The target is ribosome maturation factor RimM from Myxococcota: MAPPAEGELVPVGVVSKPHGVKGEVRLHPFNADSPLWGKKQKKRLAEAFLAAPGEGPRPCVVTSARKGPKYVILTLEGVVGREAADALRGHELHIPREALPPLAEDEFYLLDLEGLALERDGERVGEVARVLEYPASVCLEVRFPDGVREIPILEPWVQGIDVEAGVIELGPWDDLPVRD

The starting minibinder: GTEIYEFDDDHAVRIDYEPDYENRILTAIVTIIKGGPLDEDLLIDLADYLRVIYAAVFMFHRISKNRQ

In silico complex, binder last:
């Protein structure tokens, strides 16, 4: 499956149970160490969506989010009382991919790399099938017209990654062996 | 990887898991370490937490371009 395009939604957590009796819910964050759940990050949740199990996301309004030691406590507009909160068990919270806090310059989420197009001199030459992690290195498994190659995620082979554009800038690659 | 998941003061499990990055499969062995057999509510709670582990491993795992 291709990485999320600009504007596409990504799941960031799952509702586990009510918190208290006033309609708050507990959310298990999928990316717990992210600053997304910090005190001054409310704008990143301004466009939010809930997805019931097996269903597509539907808009919701997050009015507050506060991080506890084991979960995030959410307040959602229109969710009042423990029964309404309990009905949300198992729902996923989704936000636009662009709303995630940025990573360091040369750091990427795994979700963003699979399915990216590889380009050389402005010409599309392949597509990332998956990311392969070895003890001492990380490679992209790339489908080319003539076969599959493992491309180290290092210069000179990978010269740039533009997740927003969906493109990896590839250096010289034909010296690498085709894998059976 | 290993995690301890506490449902409440009286129920907890250890989750020993191993990702298969090639096939996007997470294999987990769940061991009850506190309390008795898991009822339906606890099983649902556990299933939701296994989704958390899956997302952490397969979606939000960080890759660095310049790591040697």
């Amino acid at each position: 499956m291709a990485p999320p395009a600009e504007g596409e939604l990504v799941p960031v957590g799952v509702v586990s149970k009510p918190h208290g009796v006033k309609g708050e819910v507990r959310l298990h964050p999928f990316n717990a160490d992210s600053p997304l759940w910090g005190k001054k990050q409310k704008k990143r949740l301004a466009e939010a969506f809930l997805a019931a199990p097996g269903e597509g996301p539907r808009p919701c309004v997050v009015t507050s989010a506060r991080k506890g030691p084991k979960y995030v406590i959410l307040t959602l507009e229109g969710v009042v009382g423990r029964e309404a909160a309990d009905a949300l068990r198992g729902h996923e919270l989704h936000i636009p991919r662009e709303a995630l806090p940025p990573l360091a310059e040369d750091e990427f989420y795994l979700l963003d790399l699979e399915g990216l197009a590889l380009e050389r001199d402005g010409e599309r030459v392949g597509e990332v099938a998956r990311v392969l992690e070895y003890p001492a290195s990380v490679c992209l498994e790339v489908r080319f017209p003539d076969g599959v190659r493992e491309i180290p995620i290092l210069e000179p082979w990978v010269q740039g990654i533009d997740v927003e554009a969906g493109v990896i800038e590839l250096g010289p690659w034909d010296d690498l062996p085709v894998r059976d | 990887g290993t995690e301890i998941y506490e449902f409440d003061d009286d129920h907890a499990v250890r989750i020993d898991y191993e990702p298969d990055y090639e096939n996007r499969i997470l294999t987990a062995i769940v061991t009850i370490i506190k309390g008795g057999p898991l009822d339906e509510d606890l099983l649902i709670d556990l299933a939701d937490y296994l989704r958390v582990i899956y997302a952490a491993v397969f979606m939000f795992h960080r890759i660095s371009k310049n790591r040697q």

The structures and binding effects described here are plausible, but all were computed and none was measured.

## Trial 1: Arg51Gln

With Arg51Gln, predicted binding suffered greatly. From the binder's helix, Arg51 had rested on the target's Val14, hydrogen-bonded to the backbone of Gly90 and formed a salt bridge with Glu92. The variant could not be placed reliably on the target. Glutamine is shorter and neutral, so losing the charge pair was a likely cause.

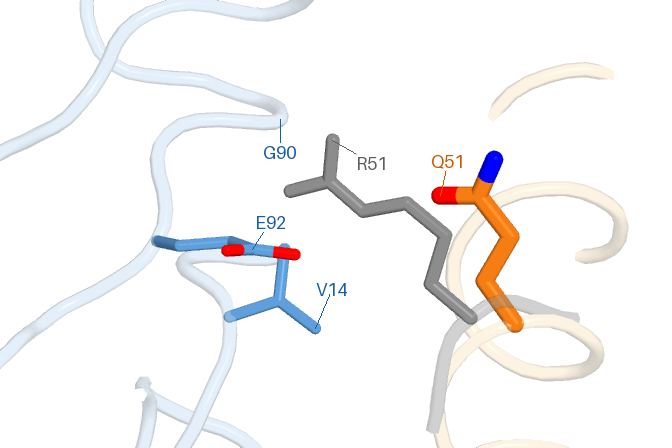
Arg51Gln, with the old side chain in gray, the new in orange, and target residues Val14, Gly90 and Glu92 in blue. In every panel, a dashed line is a polar contact in that particular model; the text goes by what most predictions agree on, which may be fewer bonds.

## Trial 2: Val57Tyr

Val57Tyr was flagged as probably much looser in the model than the working design. Val57, on the same helix, had only grazed the target's Leu110, and the variant found no dependable binding mode. So slight a contact does not explain the result, though a bulky ring may have disturbed the binder's own packing.

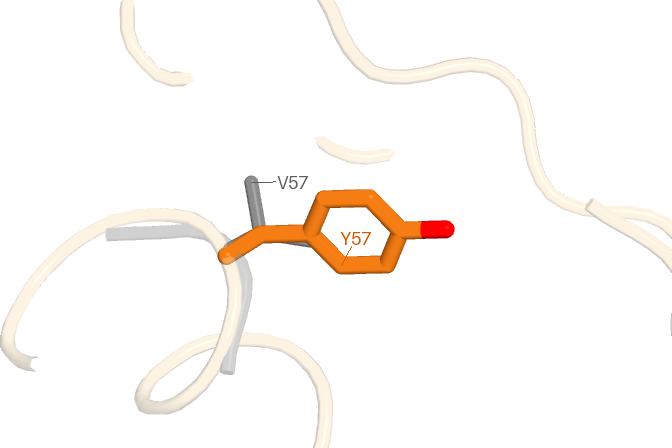
Val57Tyr, with no target residue close enough to be drawn.

## Trial 3: Val52Ser

As for Val52Ser, the binder was predicted to bind far worse. Val52 had pressed from the helix against the rings of the target's His28 and Phe30. With serine, the docking became uncertain. A small polar side chain presumably could not reproduce valine's close nonpolar fit.

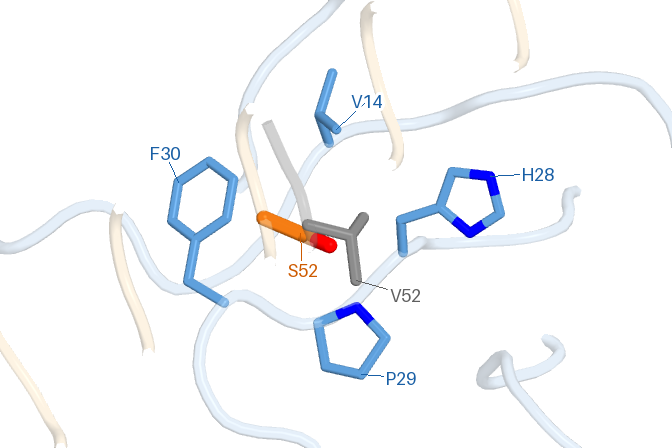
Val52Ser beside target residues Val14, His28, Pro29 and Phe30.

## Trial 4: His61Tyr

On the matter of His61Tyr, computed binding fell sharply. His61, in the loop after the binder's helix, had packed against the target's Leu110 and Glu133, with a backbone hydrogen bond to the first and another hydrogen bond to the second. No trustworthy complex emerged with tyrosine. Its longer side chain may have been unable to meet Glu133 without displacing the backbone.

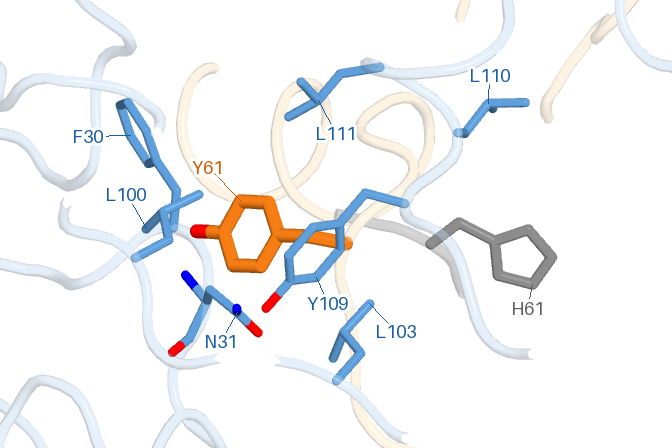
His61Tyr, laid onto the earlier design's pose, near target residues Tyr109, Leu110 and Leu111.

## Trial 5: Val52Leu

Val52Leu came out as probably far looser than the working design, according to the prediction. Leucine kept the hydrophobic character that valine had offered the target's His28 and Phe30, yet the model could not settle on a placement. Together with the serine result, this suggested that size and shape mattered here as well as hydrophobicity.

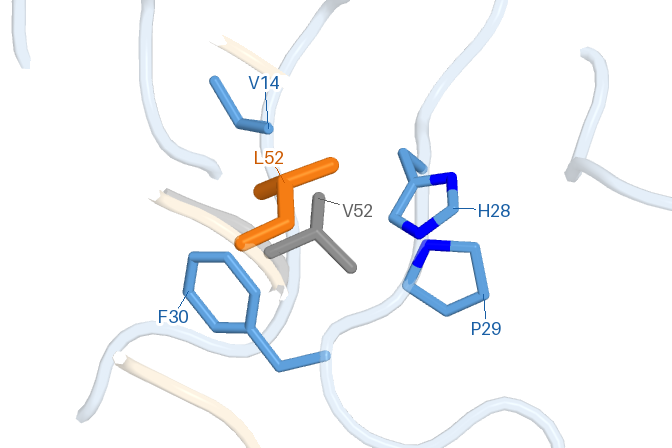
Val52Leu beside target residues Val14, His28, Pro29 and Phe30.

## Trial 6: Arg51Phe

With Arg51Phe, the binder ended up with much worse predicted binding, and no reliable pose. A phenyl ring could in principle cover the target's Val14, but cannot donate a hydrogen bond to Gly90 or pair with Glu92. Both neutral replacements had now fared badly, pointing to a need for arginine's long, positively charged side chain.

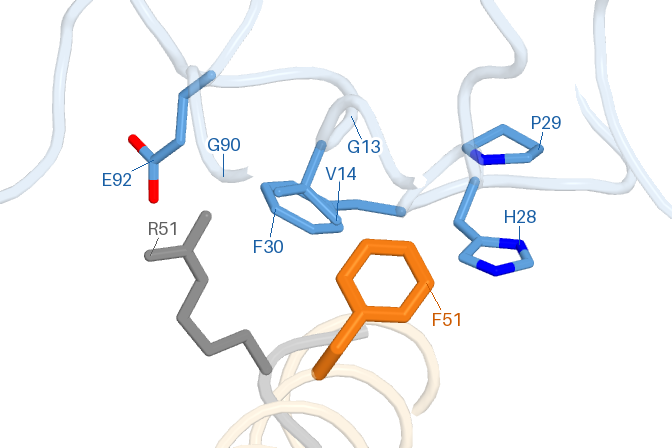
Arg51Phe, laid onto the earlier design's pose, near target residues Val14, Phe30, Gly90 and Glu92.

## Trial 7: Phe60Asn

For Phe60Asn, modelled binding suffered heavily. At the end of the binder's helix, Phe60 had nestled among the target's Phe30, Asn31, Leu100, Tyr109 and Leu111. The variant's position on the target was left unresolved. Small, polar asparagine probably could not fill this largely hydrophobic pocket.

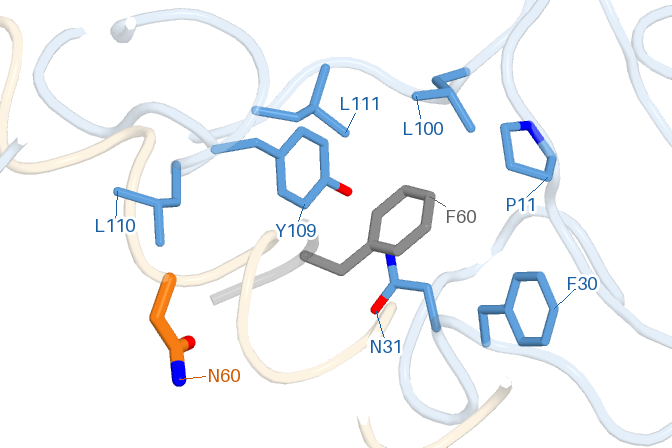
Phe60Asn, laid onto the earlier design's pose, among target residues Phe30, Asn31, Leu100, Tyr109 and Leu111.

## Trial 8: Phe60Tyr

Phe60Tyr was flagged as probably much tighter in the model, and it became the working design. The ring kept its contacts with the target's Phe30, Asn31, Tyr109 and Leu111, gave up Leu100, and gained a hydrogen bond to the backbone of Pro11. Elsewhere, the binder's Tyr21 came to rest on the target's Leu110. Unlike asparagine, tyrosine seemingly supplied a polar group while still filling the pocket.

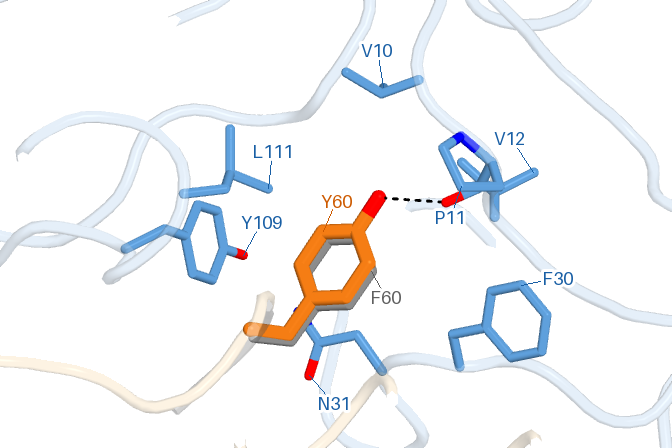
Phe60Tyr among target residues Pro11, Phe30, Asn31, Tyr109 and Leu111.

## Trial 9: Glu6Gln

As for Glu6Gln, the binder was expected to bind worse, so glutamate stayed. Glu6, on the binder's first strand, had formed a salt bridge with the target's Lys70, whereas glutamine made no lasting contact. The binder's Glu22 also stopped packing on the target's Arg130. Since glutamine is nearly the same shape as glutamate, the missing charge was the likeliest cause.

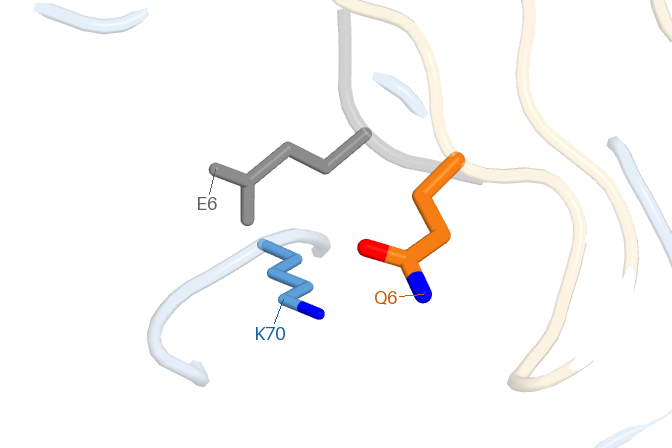
Glu6Gln near the target's Lys70.

## Trial 10: Arg67His

Predicted binding was essentially unaffected by Arg67His, which was not carried forward. In the binder's tail, arginine had only brushed the target's Val138 and Leu154, and histidine brushed Leu154 alone. Apparently neither side chain contributed much.

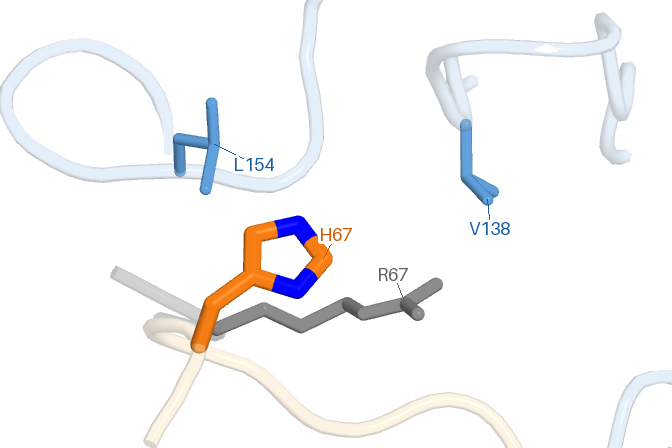
Arg67His near target residues Val138 and Leu154.

## Trial 11: Asp41Glu

Asp41Glu was probably indistinguishable from the working design in computed binding, and aspartate was retained. Both acids formed a salt bridge from the binder's helix to the target's Arg89. That flexible arginine, on a loop, could presumably accommodate the extra methylene.

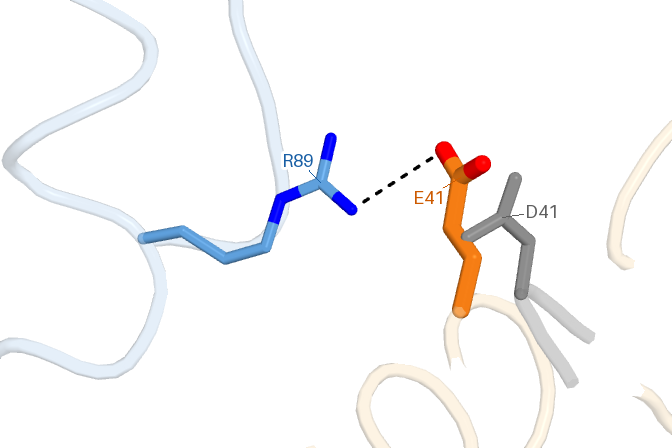
Asp41Glu beside the target's Arg89.

## Trial 12: His61Tyr with Tyr60 present

When His61Tyr was made on the design carrying Tyr60, the binder again ended up far worse in the prediction. Histidine had still been bonding through its backbone to the target's Leu110, and both touching and hydrogen-bonding to Glu133. Tyrosine once more yielded no credible complex, reinforcing the inference that this site needed the more compact ring.

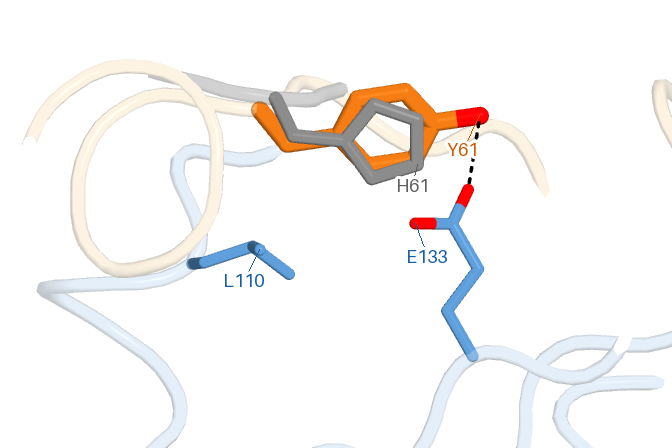
His61Tyr near target residues Leu110 and Glu133.

## Trial 13: Ile63Val

On the matter of Ile63Val, predicted binding improved, and the substitution joined Tyr60 in the working design. On the binder's last strand, isoleucine had packed against the target's Leu113, Val131, Glu133 and Val138. Valine touched Leu110 and Val138 instead, and kept the backbone hydrogen bond to Phe108. Elsewhere, the binder's Asp45 gained a salt bridge to the target's Arg89, while its Glu22 lost its packing on Arg130.

These contacts do not clearly explain the gain. Valine is also β-branched and suits a strand, and being one carbon smaller may have let that strand sit more comfortably.

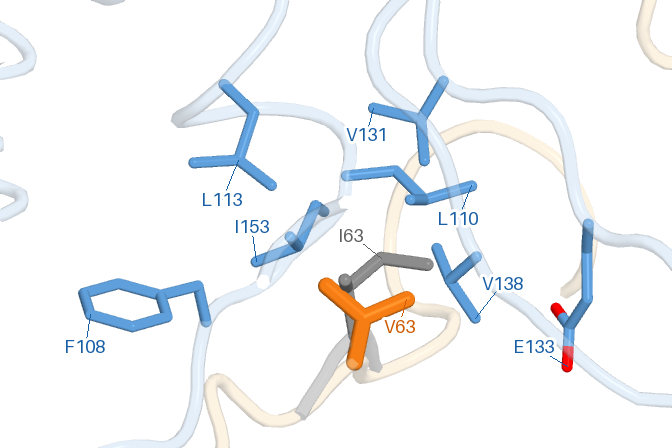
Ile63Val among target residues Phe108, Leu110, Leu113, Val131, Glu133 and Val138.

## Trial 14: Val63Ala

Val63Ala was flagged as probably much looser than the working design in the model, with no convincing docked arrangement. Alanine lacks the two methyl branches valine had offered the target's Leu110 and Val138, and is less suited to the strand that bonded to Phe108. Of the three residues seen here, valine appeared best sized.

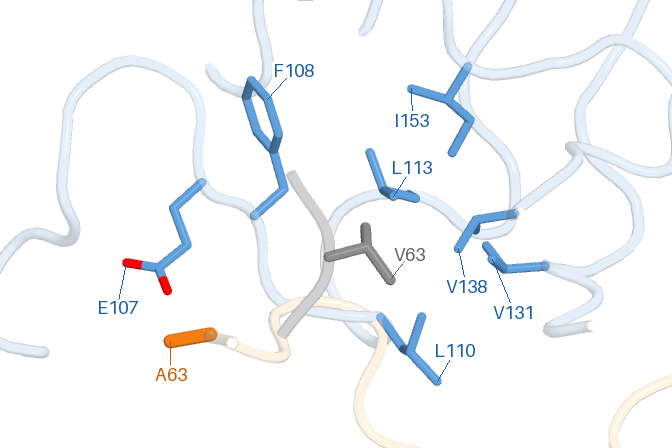
Val63Ala, laid onto the earlier design's pose, near target residues Phe108, Leu110 and Val138.

## Trial 15: Ile44Ser

With Ile44Ser, the binder was predicted to bind about as well as before, and isoleucine was kept. Ile44 had leaned from the helix onto the target's Arg89. Serine made no persistent contact, and the binder's Asp41 lost a backbone hydrogen bond to that same arginine. Both interactions were apparently dispensable.

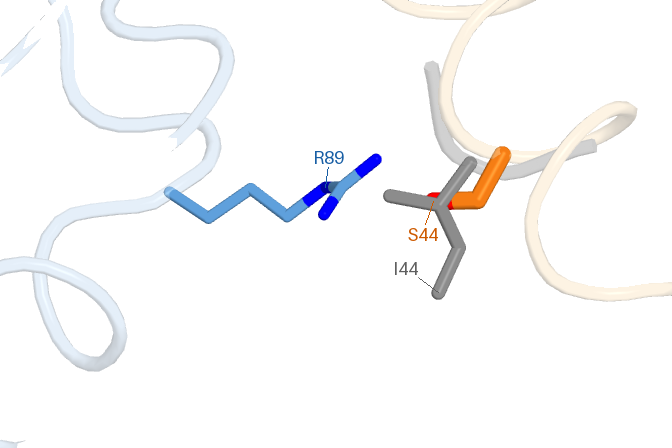
Ile44Ser beside the target's Arg89.

## Trial 16: Asp48Leu

For Asp48Leu, modelled binding improved, and the substitution was carried forward. Aspartate, on the binder's helix, had touched only the target's Val14, while leucine spread across Val14, Ser16 and Gly90. The binder's Arg51 gained packing on the target's Phe30 and lost its hydrogen bond to Gly90, but still paired with Glu92. Replacing an unpaired charge with a nonpolar side chain probably suited this uncharged patch.

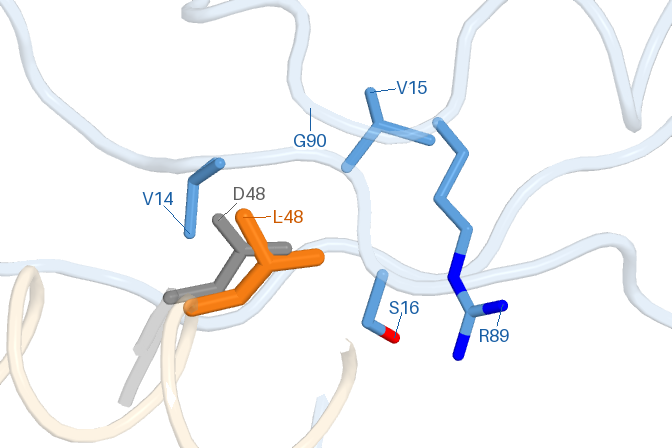
Asp48Leu against target residues Val14, Ser16 and Gly90.

## The final design

The best design overall combined Asp48Leu, Phe60Tyr and Ile63Val, and was predicted to bind far better than the starting one: GTEIYEFDDDHAVRIDYEPDYENRILTAIVTIIKGGPLDEDLLIDLALYLRVIYAAVFMYHRVSKNRQ

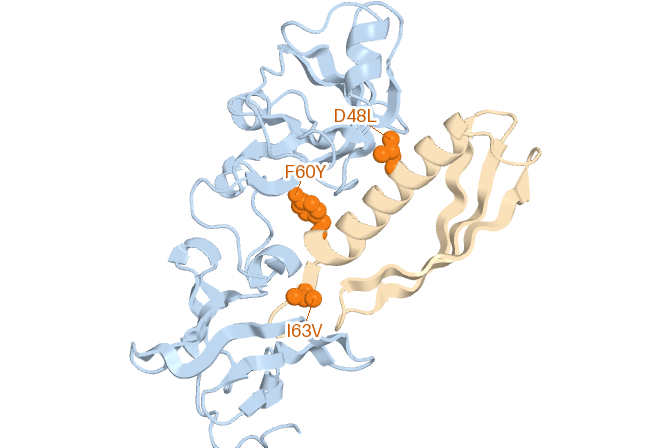
The final complex, with the target in pale blue, the binder in pale orange, and side chains that differ from the start as orange spheres.

## What RimM wants from a binder

Along the binder's helix, the predictions favor leucine at 48 over the target's Val14, arginine at 51 to pair with Glu92, and valine at 52 against His28 and Phe30. At 60 they favor an aromatic ring in the pocket lined by the target's Phe30, Tyr109 and Leu111, preferably tyrosine, which can also reach the Pro11 backbone.

Beyond the helix, they favor histidine at 61 facing the target's Glu133, valine at 63 beside Val138 with its backbone bonded to Phe108, and an acid at 6 for Lys70. Binder positions 41, 44 and 67 tolerated the single alternative tried at each.

The predictions argue against removing the charge at 6 or 51, putting serine or leucine at 52, placing tyrosine at 57 or 61, and shrinking 60 to asparagine or 63 to alanine.